# Nanobody edits at a methyltransferase surface

The binder, a nanobody, covers a patch of helices and loops on methylated-DNA--[protein]-cysteine S-methyltransferase from the Terrabacteria group. The patch mixes hydrophobic side chains with polar and charged ones. All structures and binding effects here are computed estimates that await experimental confirmation.

Target sequence: MPPTDERIRYATTRTTLGQLLVACSDAGICAVSLGNNDAELLAGLKSRFPRAQIEPANSAMEFPVEAIATIVEEPASARPDTLSLDMRGTPFQLSVWSALTEIEPGTTITYGELARRVGRPTAVRAVARACGANPVGVLVPCHRVIGADGSLTGYASGVERKAALLEREGVR

Starting binder sequence: QVQLVESGGGLVQPRGSLRLSCAASGFTFPPRLMSWYRQAPGKEREMVSTILRDPSRTNYSDSVKGRFTISRDNAKNTVYLHMNSLKPEDTAVYYCNAFAFIRPPWGQGTQVTVSS

Predicted complex (target, then binder):
Amino acid sequence: MPPTDERIRYATTRTTLGQLLVACSDAGICAVSLGNNDAELLAGLKSRFPRAQIEPANSAMEFPVEAIATIVEEPASARPDTLSLDMRGTPFQLSVWSALTEIEPGTTITYGELARRVGRPTAVRAVARACGANPVGVLVPCHRVIGADGSLTGYASGVERKAALLEREGVR
Amino acid sequence: QVQLVESGGGLVQPRGSLRLSCAASGFTFPPRLMSWYRQAPGKEREMVSTILRDPSRTNYSDSVKGRFTISRDNAKNTVYLHMNSLKPEDTAVYYCNAFAFIRPPWGQGTQVTVSS
């Protein structure tokens, strides 16, 4: 028996910041991506879960895609707190992603402060790499972490989206 | 309803030991990550240690590495923190948490006080 016959379902929707893909396992949300088109988003999902059976969700209305789209479009109205997560990673990655969820909308912290919060104050580059590896963007708010000088570097095609998300949350 | 109940705190002498327990209930699936945090008065809550479902896969903050050991019993959905060589700087309320929701509920915590 293959050890990874897991079914992962996904749905997409259009937002004003591009296409949004949300993927769930049976345990919860395991990927969220913003991008230019569905084909690229789906390819990224398949790359992340290469052994999974990936299929579109039966009903987008019962899938959390619109709840997550609300974070993009109207963050003051978003209520994501009870959405279930099934994030996969190393213990260090998961500690960083867990700490990201404590950053409230409308606030930011630096990569250095995030490193301090995860108990690894000298590991700023490793923390930044873990933020960049976040498979559940938007919902797990890596966009709320910025450079010490206020820079949004490291997101060539995504820097405009990061800035827009922060602006909609009342930052900047 | 998801609940996290911490226990095992107390007053100890420097270089002493304690074992904290965290009973987790109400999860449909065992959480992939269980963590211990602590919060000293006037400070932000900080991560202490994390453990995955595979209990050999752990991470520790720099301040406790080599002194604290996290362990986990998946059948009981319980996580432990074995604290050795305790210092006054370890004085805090200790919380456990599970990374299964954006805002998982927090328990009451358990107070650890290391006398000076």

Numbering is sequential along each chain, with no antibody scheme. Each candidate is made from, and compared with, the best design so far, called the incumbent.

## The CDRs across the target's loops and helices

If the binder takes on R32W and L52I, its engagement will likely be impaired. Tryptophan in CDR1 still meets target Arg88 but cannot keep the salt bridge to Asp86. In CDR2, isoleucine retains target Pro91 and loses Leu94.

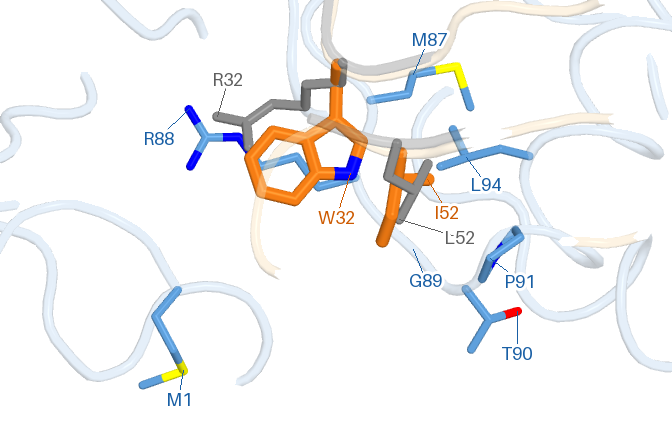
R32W and L52I near target Arg88, Pro91 and Leu94, with old side chains gray, new ones orange and target residues blue. Here and below, any dashes link polar atoms that lie close in one sampled model; the discussion ignores those that don't recur across predictions.

With F29H and T50I, the candidate likely ranks below the incumbent. Histidine in CDR1 only grazes target Asp26 and Ala27, where phenylalanine rested. Isoleucine in CDR2 sits closer against target Pro91 and Ser95 but lacks threonine's hydrogen-bonding hydroxyl.

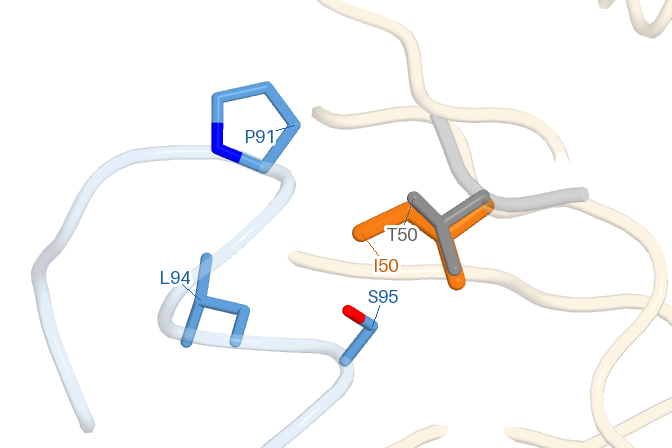
T50I near target Pro91, Leu94 and Ser95.

Were the binder to adopt T58R, N59W and I102L, the predicted result would be a loss of binding. Binder position 58 stays peripheral, while Trp59 trades a hydrogen bond to target Arg120 for broader packing. In CDR3, Leu102 shifts from target Asp81 and Leu85 toward Pro80 and Thr101, and binder Arg103 loses its backbone bond to target Asp81.

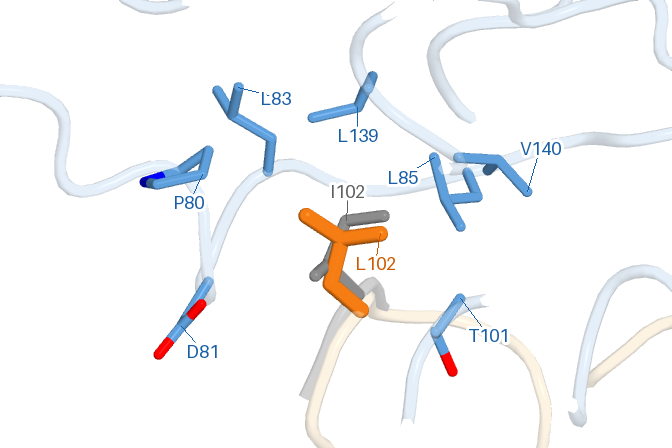
I102L near target Pro80, Leu85, Thr101 and Leu139.

If T58P, F101D and I102E are introduced, engagement will likely be severely impaired. The candidate cannot be placed reliably on the target. Plausibly, two acidic CDR3 side chains suit neither the target's hydrophobic Leu85 and Leu139 nor its acidic Asp81.

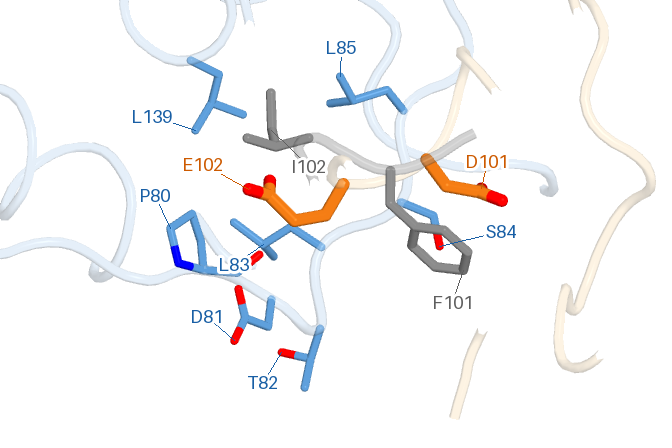
I102E and F101D with target Asp81, Ser84, Leu85 and Leu139.

With F29S and T50F, the candidate likely ranks far below the incumbent. Its placement is uncertain, leaving the new contacts unknown. Serine removes the ring that met target Asp26 and Ala27, and phenylalanine may be too bulky beside target Pro91 and Ser95.

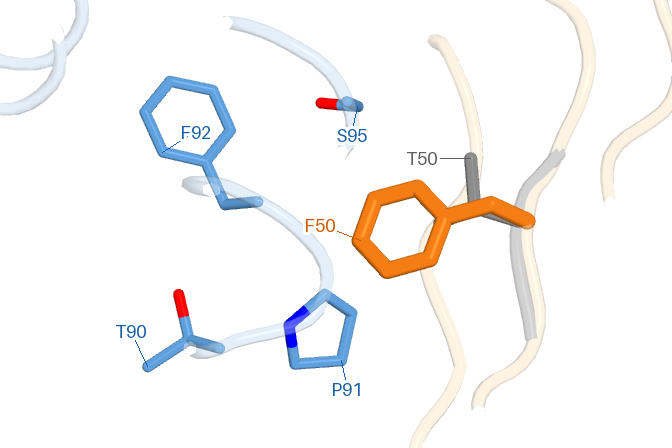
T50F, laid onto the earlier design's pose, near target Pro91 and Ser95.

Were the binder to take on F29G, R32I and R103F, a large loss of binding would be expected. Binder Gly29 makes no lasting contact, while Ile32 and Phe103 find hydrophobic partners. The arginines' salt bridges to target Asp86, Asp81 and Glu104 disappear, and the new packing seemingly cannot compensate.

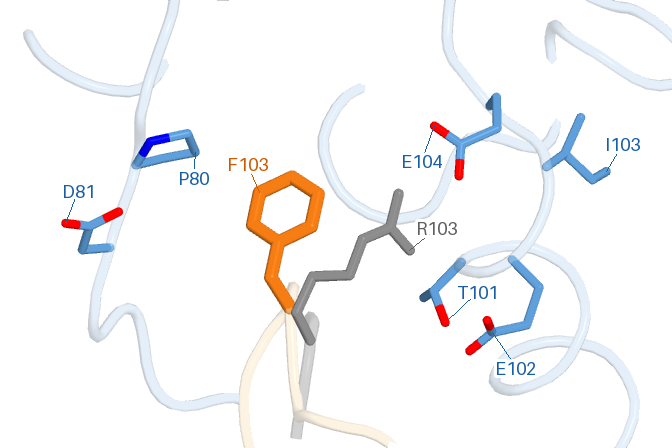
R103F near target Pro80, Asp81 and Glu104.

## CDR3 and the target's acidic edge

If the binder takes on R57E and R103K, its engagement will likely be enhanced. Glu57 in CDR2 rests against target Pro91 as arginine did. Binder Lys103 keeps the backbone bond to target Asp81 and the salt bridge to Glu104, but drops the Asp81 salt bridge and a hydrogen bond to Thr101. These contacts do not explain the gain. Both edits are carried forward.

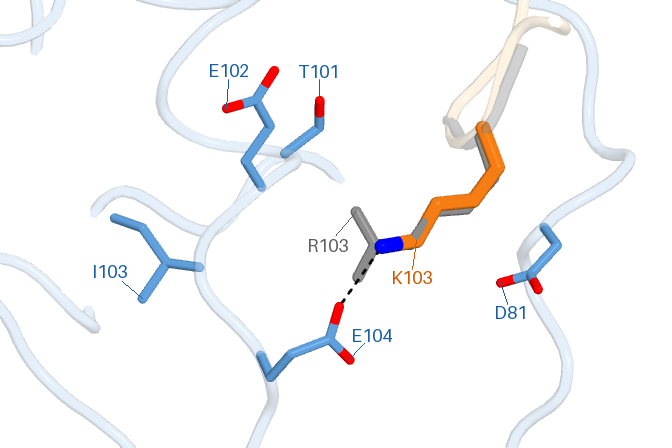
R103K near target Asp81, Thr101 and Glu104.

With A100G and K103P, the candidate likely ranks alongside the incumbent, which stays. Binder Gly100 preserves the backbone bond to target Leu85. Proline gives up lysine's links to target Asp81 and Glu104, perhaps offset by a new hydrogen bond from binder Trp106 to target Glu102.

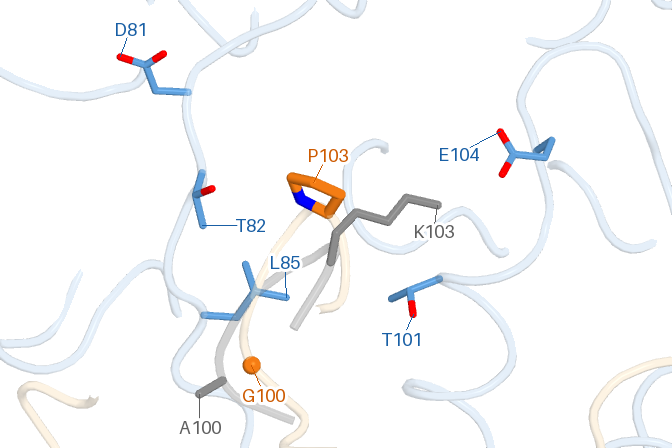
A100G and K103P near target Asp81, Thr82 and Leu85.

Were F101W and K103N introduced, the predicted result would be a large loss of binding. The ring at binder position 101 moves from target Ser84 to Thr82. Asparagine bonds to the backbone of target Pro80 but forfeits the Asp81 and Glu104 interactions, removing a positive charge from an acidic area.

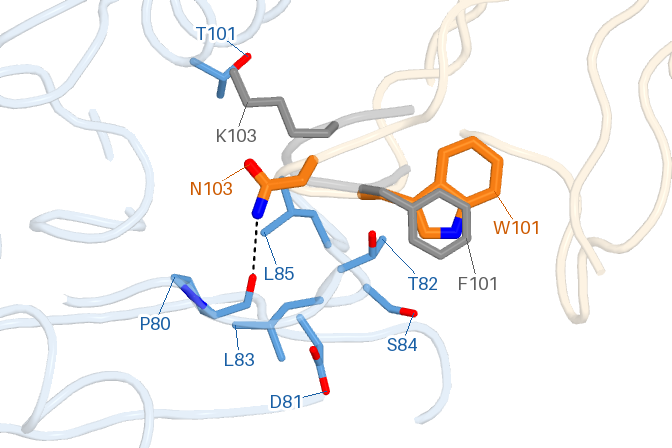
F101W and K103N near target Pro80, Thr82 and Ser84.

If the binder adopts A100G and K103G, engagement will likely be strongly impaired. Again the bond to target Leu85 survives and lysine's contacts vanish. This candidate differs from the tolerated proline version only at binder position 103, suggesting that glycine there leaves CDR3 too flexible.

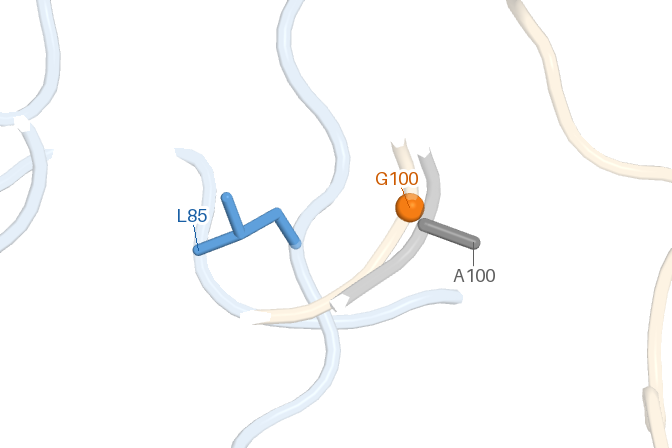
A100G beside target Leu85.

With F99L, I102V and P104K, the candidate likely ranks above the incumbent. Leucine keeps only target Ser98 from phenylalanine's broad footprint, while valine adds packing against target Pro80 and Leu83. Where proline had no stable partner, binder Lys104 hydrogen-bonds to target Ser98 and Thr101 and forms a salt bridge with Glu102. That network may outweigh bonds lost elsewhere, although no edit is tested alone. All three are carried forward.

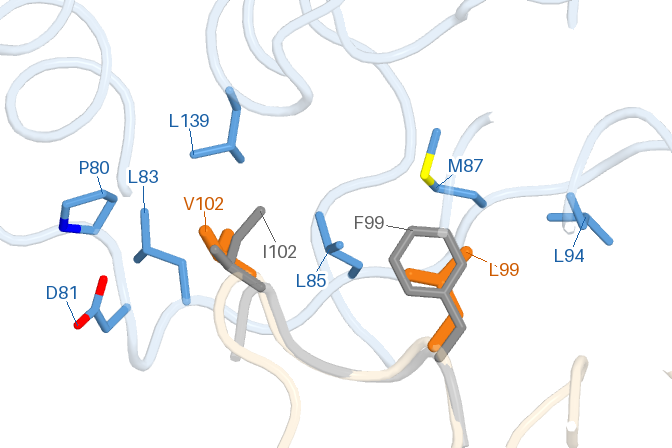
I102V and F99L near target Leu83, Leu85, Leu94 and Leu139.

## Around target Pro91, Leu94 and Arg120

Were the binder to take on F29Y, N59M and A100Q, essentially no change in binding would be expected. Tyrosine keeps phenylalanine's contacts, and glutamine keeps the backbone bond to target Leu85. Methionine in CDR2 reaches beyond target Pro91 and Phe92 to Ser95 and Arg120, with no evident net benefit. The incumbent stays.

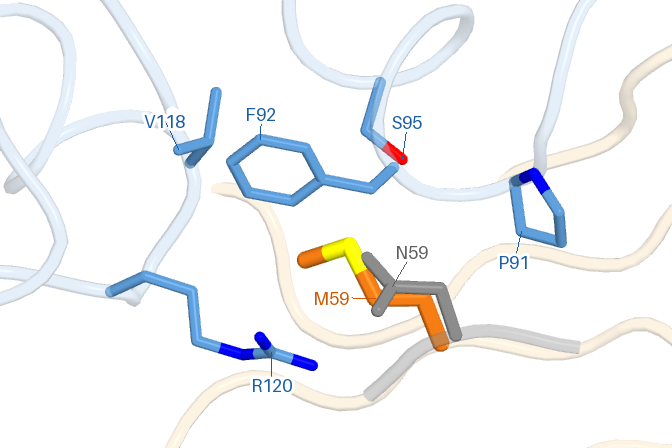
N59M near target Pro91, Phe92, Ser95 and Arg120.

If the binder takes on L33G, N59M and A100Q, its engagement will likely be enhanced. Binder Met59 lies against target Pro91, Phe92, Val118 and Arg120, a surface suited to a flexible nonpolar chain, and glutamine again keeps the backbone bond. Glycine in CDR1 releases target Leu94, which binder Leu99 picks up. The previous candidate shares two of these edits, so the difference lies in adding L33G, omitting F29Y, or both. All three edits enter the incumbent.

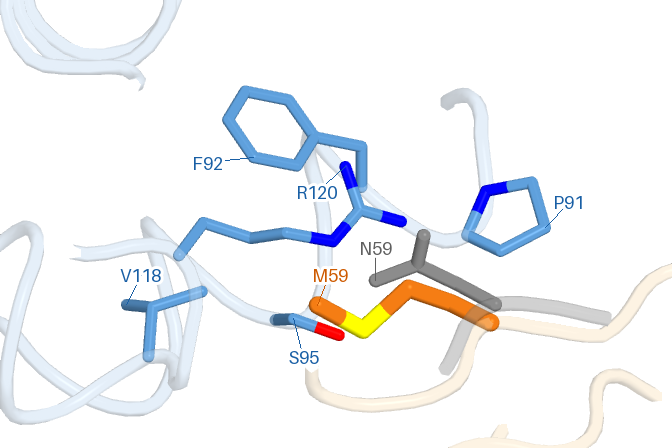
N59M near target Pro91, Phe92, Val118 and Arg120.

With L52F, E57N and T58L, all in CDR2, the candidate likely ranks below the incumbent. Phenylalanine meets target Pro91 and Leu94 as leucine did, but the other two positions disengage from Pro91. Binder Thr50 loses its hydrogen bond to target Ser95, and binder Met59 leaves target Arg120, suggesting a displaced loop.

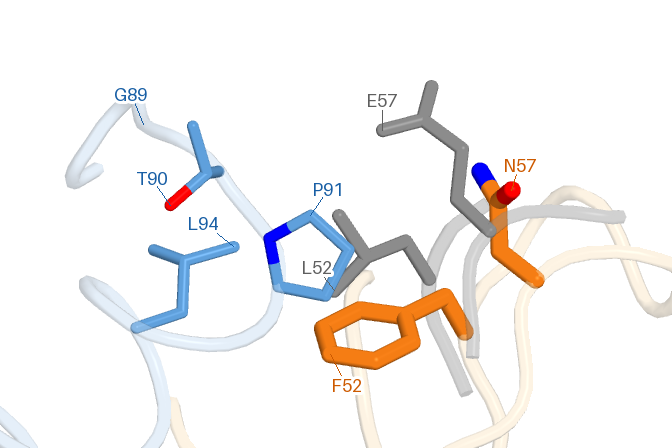
L52F and E57N near target Pro91 and Leu94.

Were the binder to adopt R32F, L52F and E57N, the predicted result would be a large loss of binding. The same Thr50 and Met59 contacts are lost from the binder. Its Phe32 also exchanges the salt bridge to target Asp86 for contact with Leu94, which may explain the steeper fall.

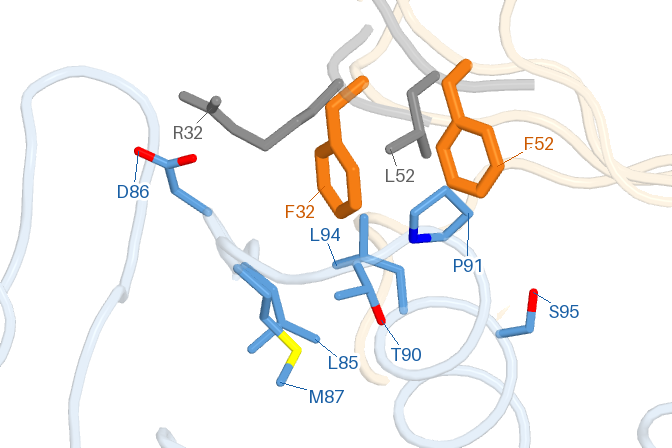
L52F and R32F near target Asp86, Pro91 and Leu94.

If T50D, T58A and L99F are introduced, engagement will likely be greatly impaired. Aspartate still bonds to target Ser95, alanine loses only a marginal contact, and phenylalanine keeps target Leu94 and Ser98. Partly burying a charge may be costly, and binder Arg32, Met47 and Met59 each lose some packing.

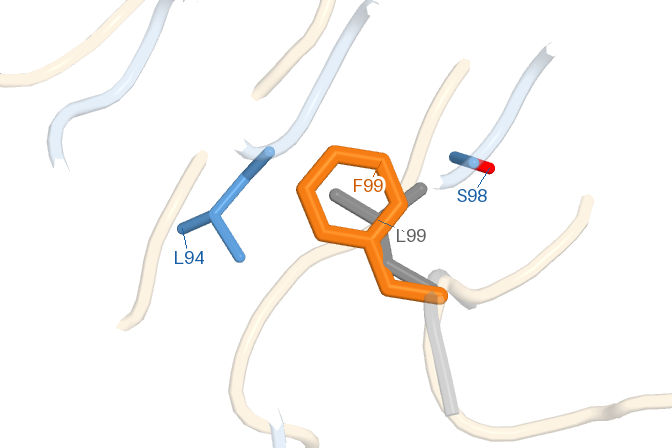
L99F near target Leu94 and Ser98.

With R32K, Q100L and K103N, the candidate likely ranks below the incumbent. Lysine preserves the salt bridge to target Asp86. Binder Leu100 gains target Met87, Leu94 and Trp97, but its neighbor Leu99 loses its contacts. Asparagine replaces the salt bridge to target Asp81 with neutral hydrogen bonds, possibly a poor exchange.

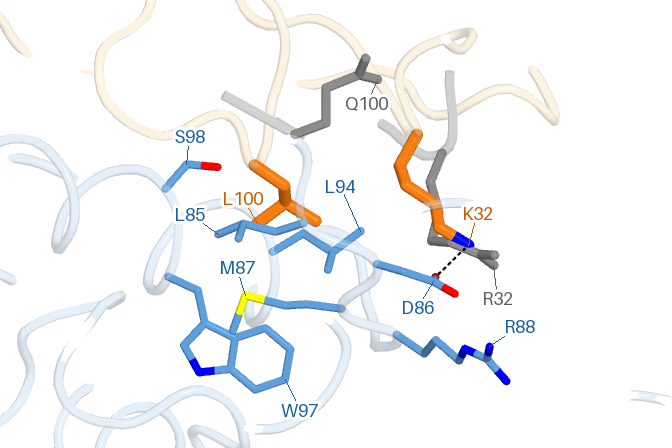
Q100L and R32K near target Asp86, Met87, Leu94 and Trp97.

## The whole interface

The best design carries L33G, R57E, N59M, F99L, A100Q, I102V, R103K and P104K. It is predicted to bind far better than the start, and its interface is modelled with confidence.

Final binder sequence: QVQLVESGGGLVQPRGSLRLSCAASGFTFPPRGMSWYRQAPGKEREMVSTILRDPSETMYSDSVKGRFTISRDNAKNTVYLHMNSLKPEDTAVYYCNALQFVKKPWGQGTQVTVSS

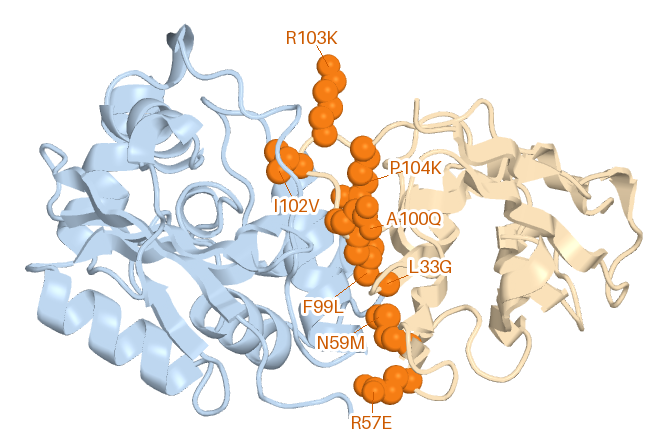
The final complex, with the target pale blue, the binder pale orange and side chains that differ from the start as orange spheres.

The predictions favor positive charges facing the target's acids: binder Arg32 at Asp86, Lys103 at Asp81 and Lys104 at Glu102. They also favor moderately sized nonpolar side chains, with binder Leu52, Met59 and Leu99 around target Pro91, Phe92 and Leu94, and binder Val102 against target Leu85 and Leu139. Binder Thr50 offers a small neutral partner for target Ser95, while binder position 100 holds target Leu85 through its backbone with every side chain tried. The binder's framework completes the interface, with Tyr37 at target Ser98 and Glu44, Met47 and Asp62 along target Arg117 to Arg120.

In the binder, the predictions disfavor hydrophobic replacements at 32, bulk or charge at 50, phenylalanine at 52, acids at 101 and 102, and glycine, asparagine or phenylalanine at 103. Because the edits come in groups, most of these preferences are inferences from combinations.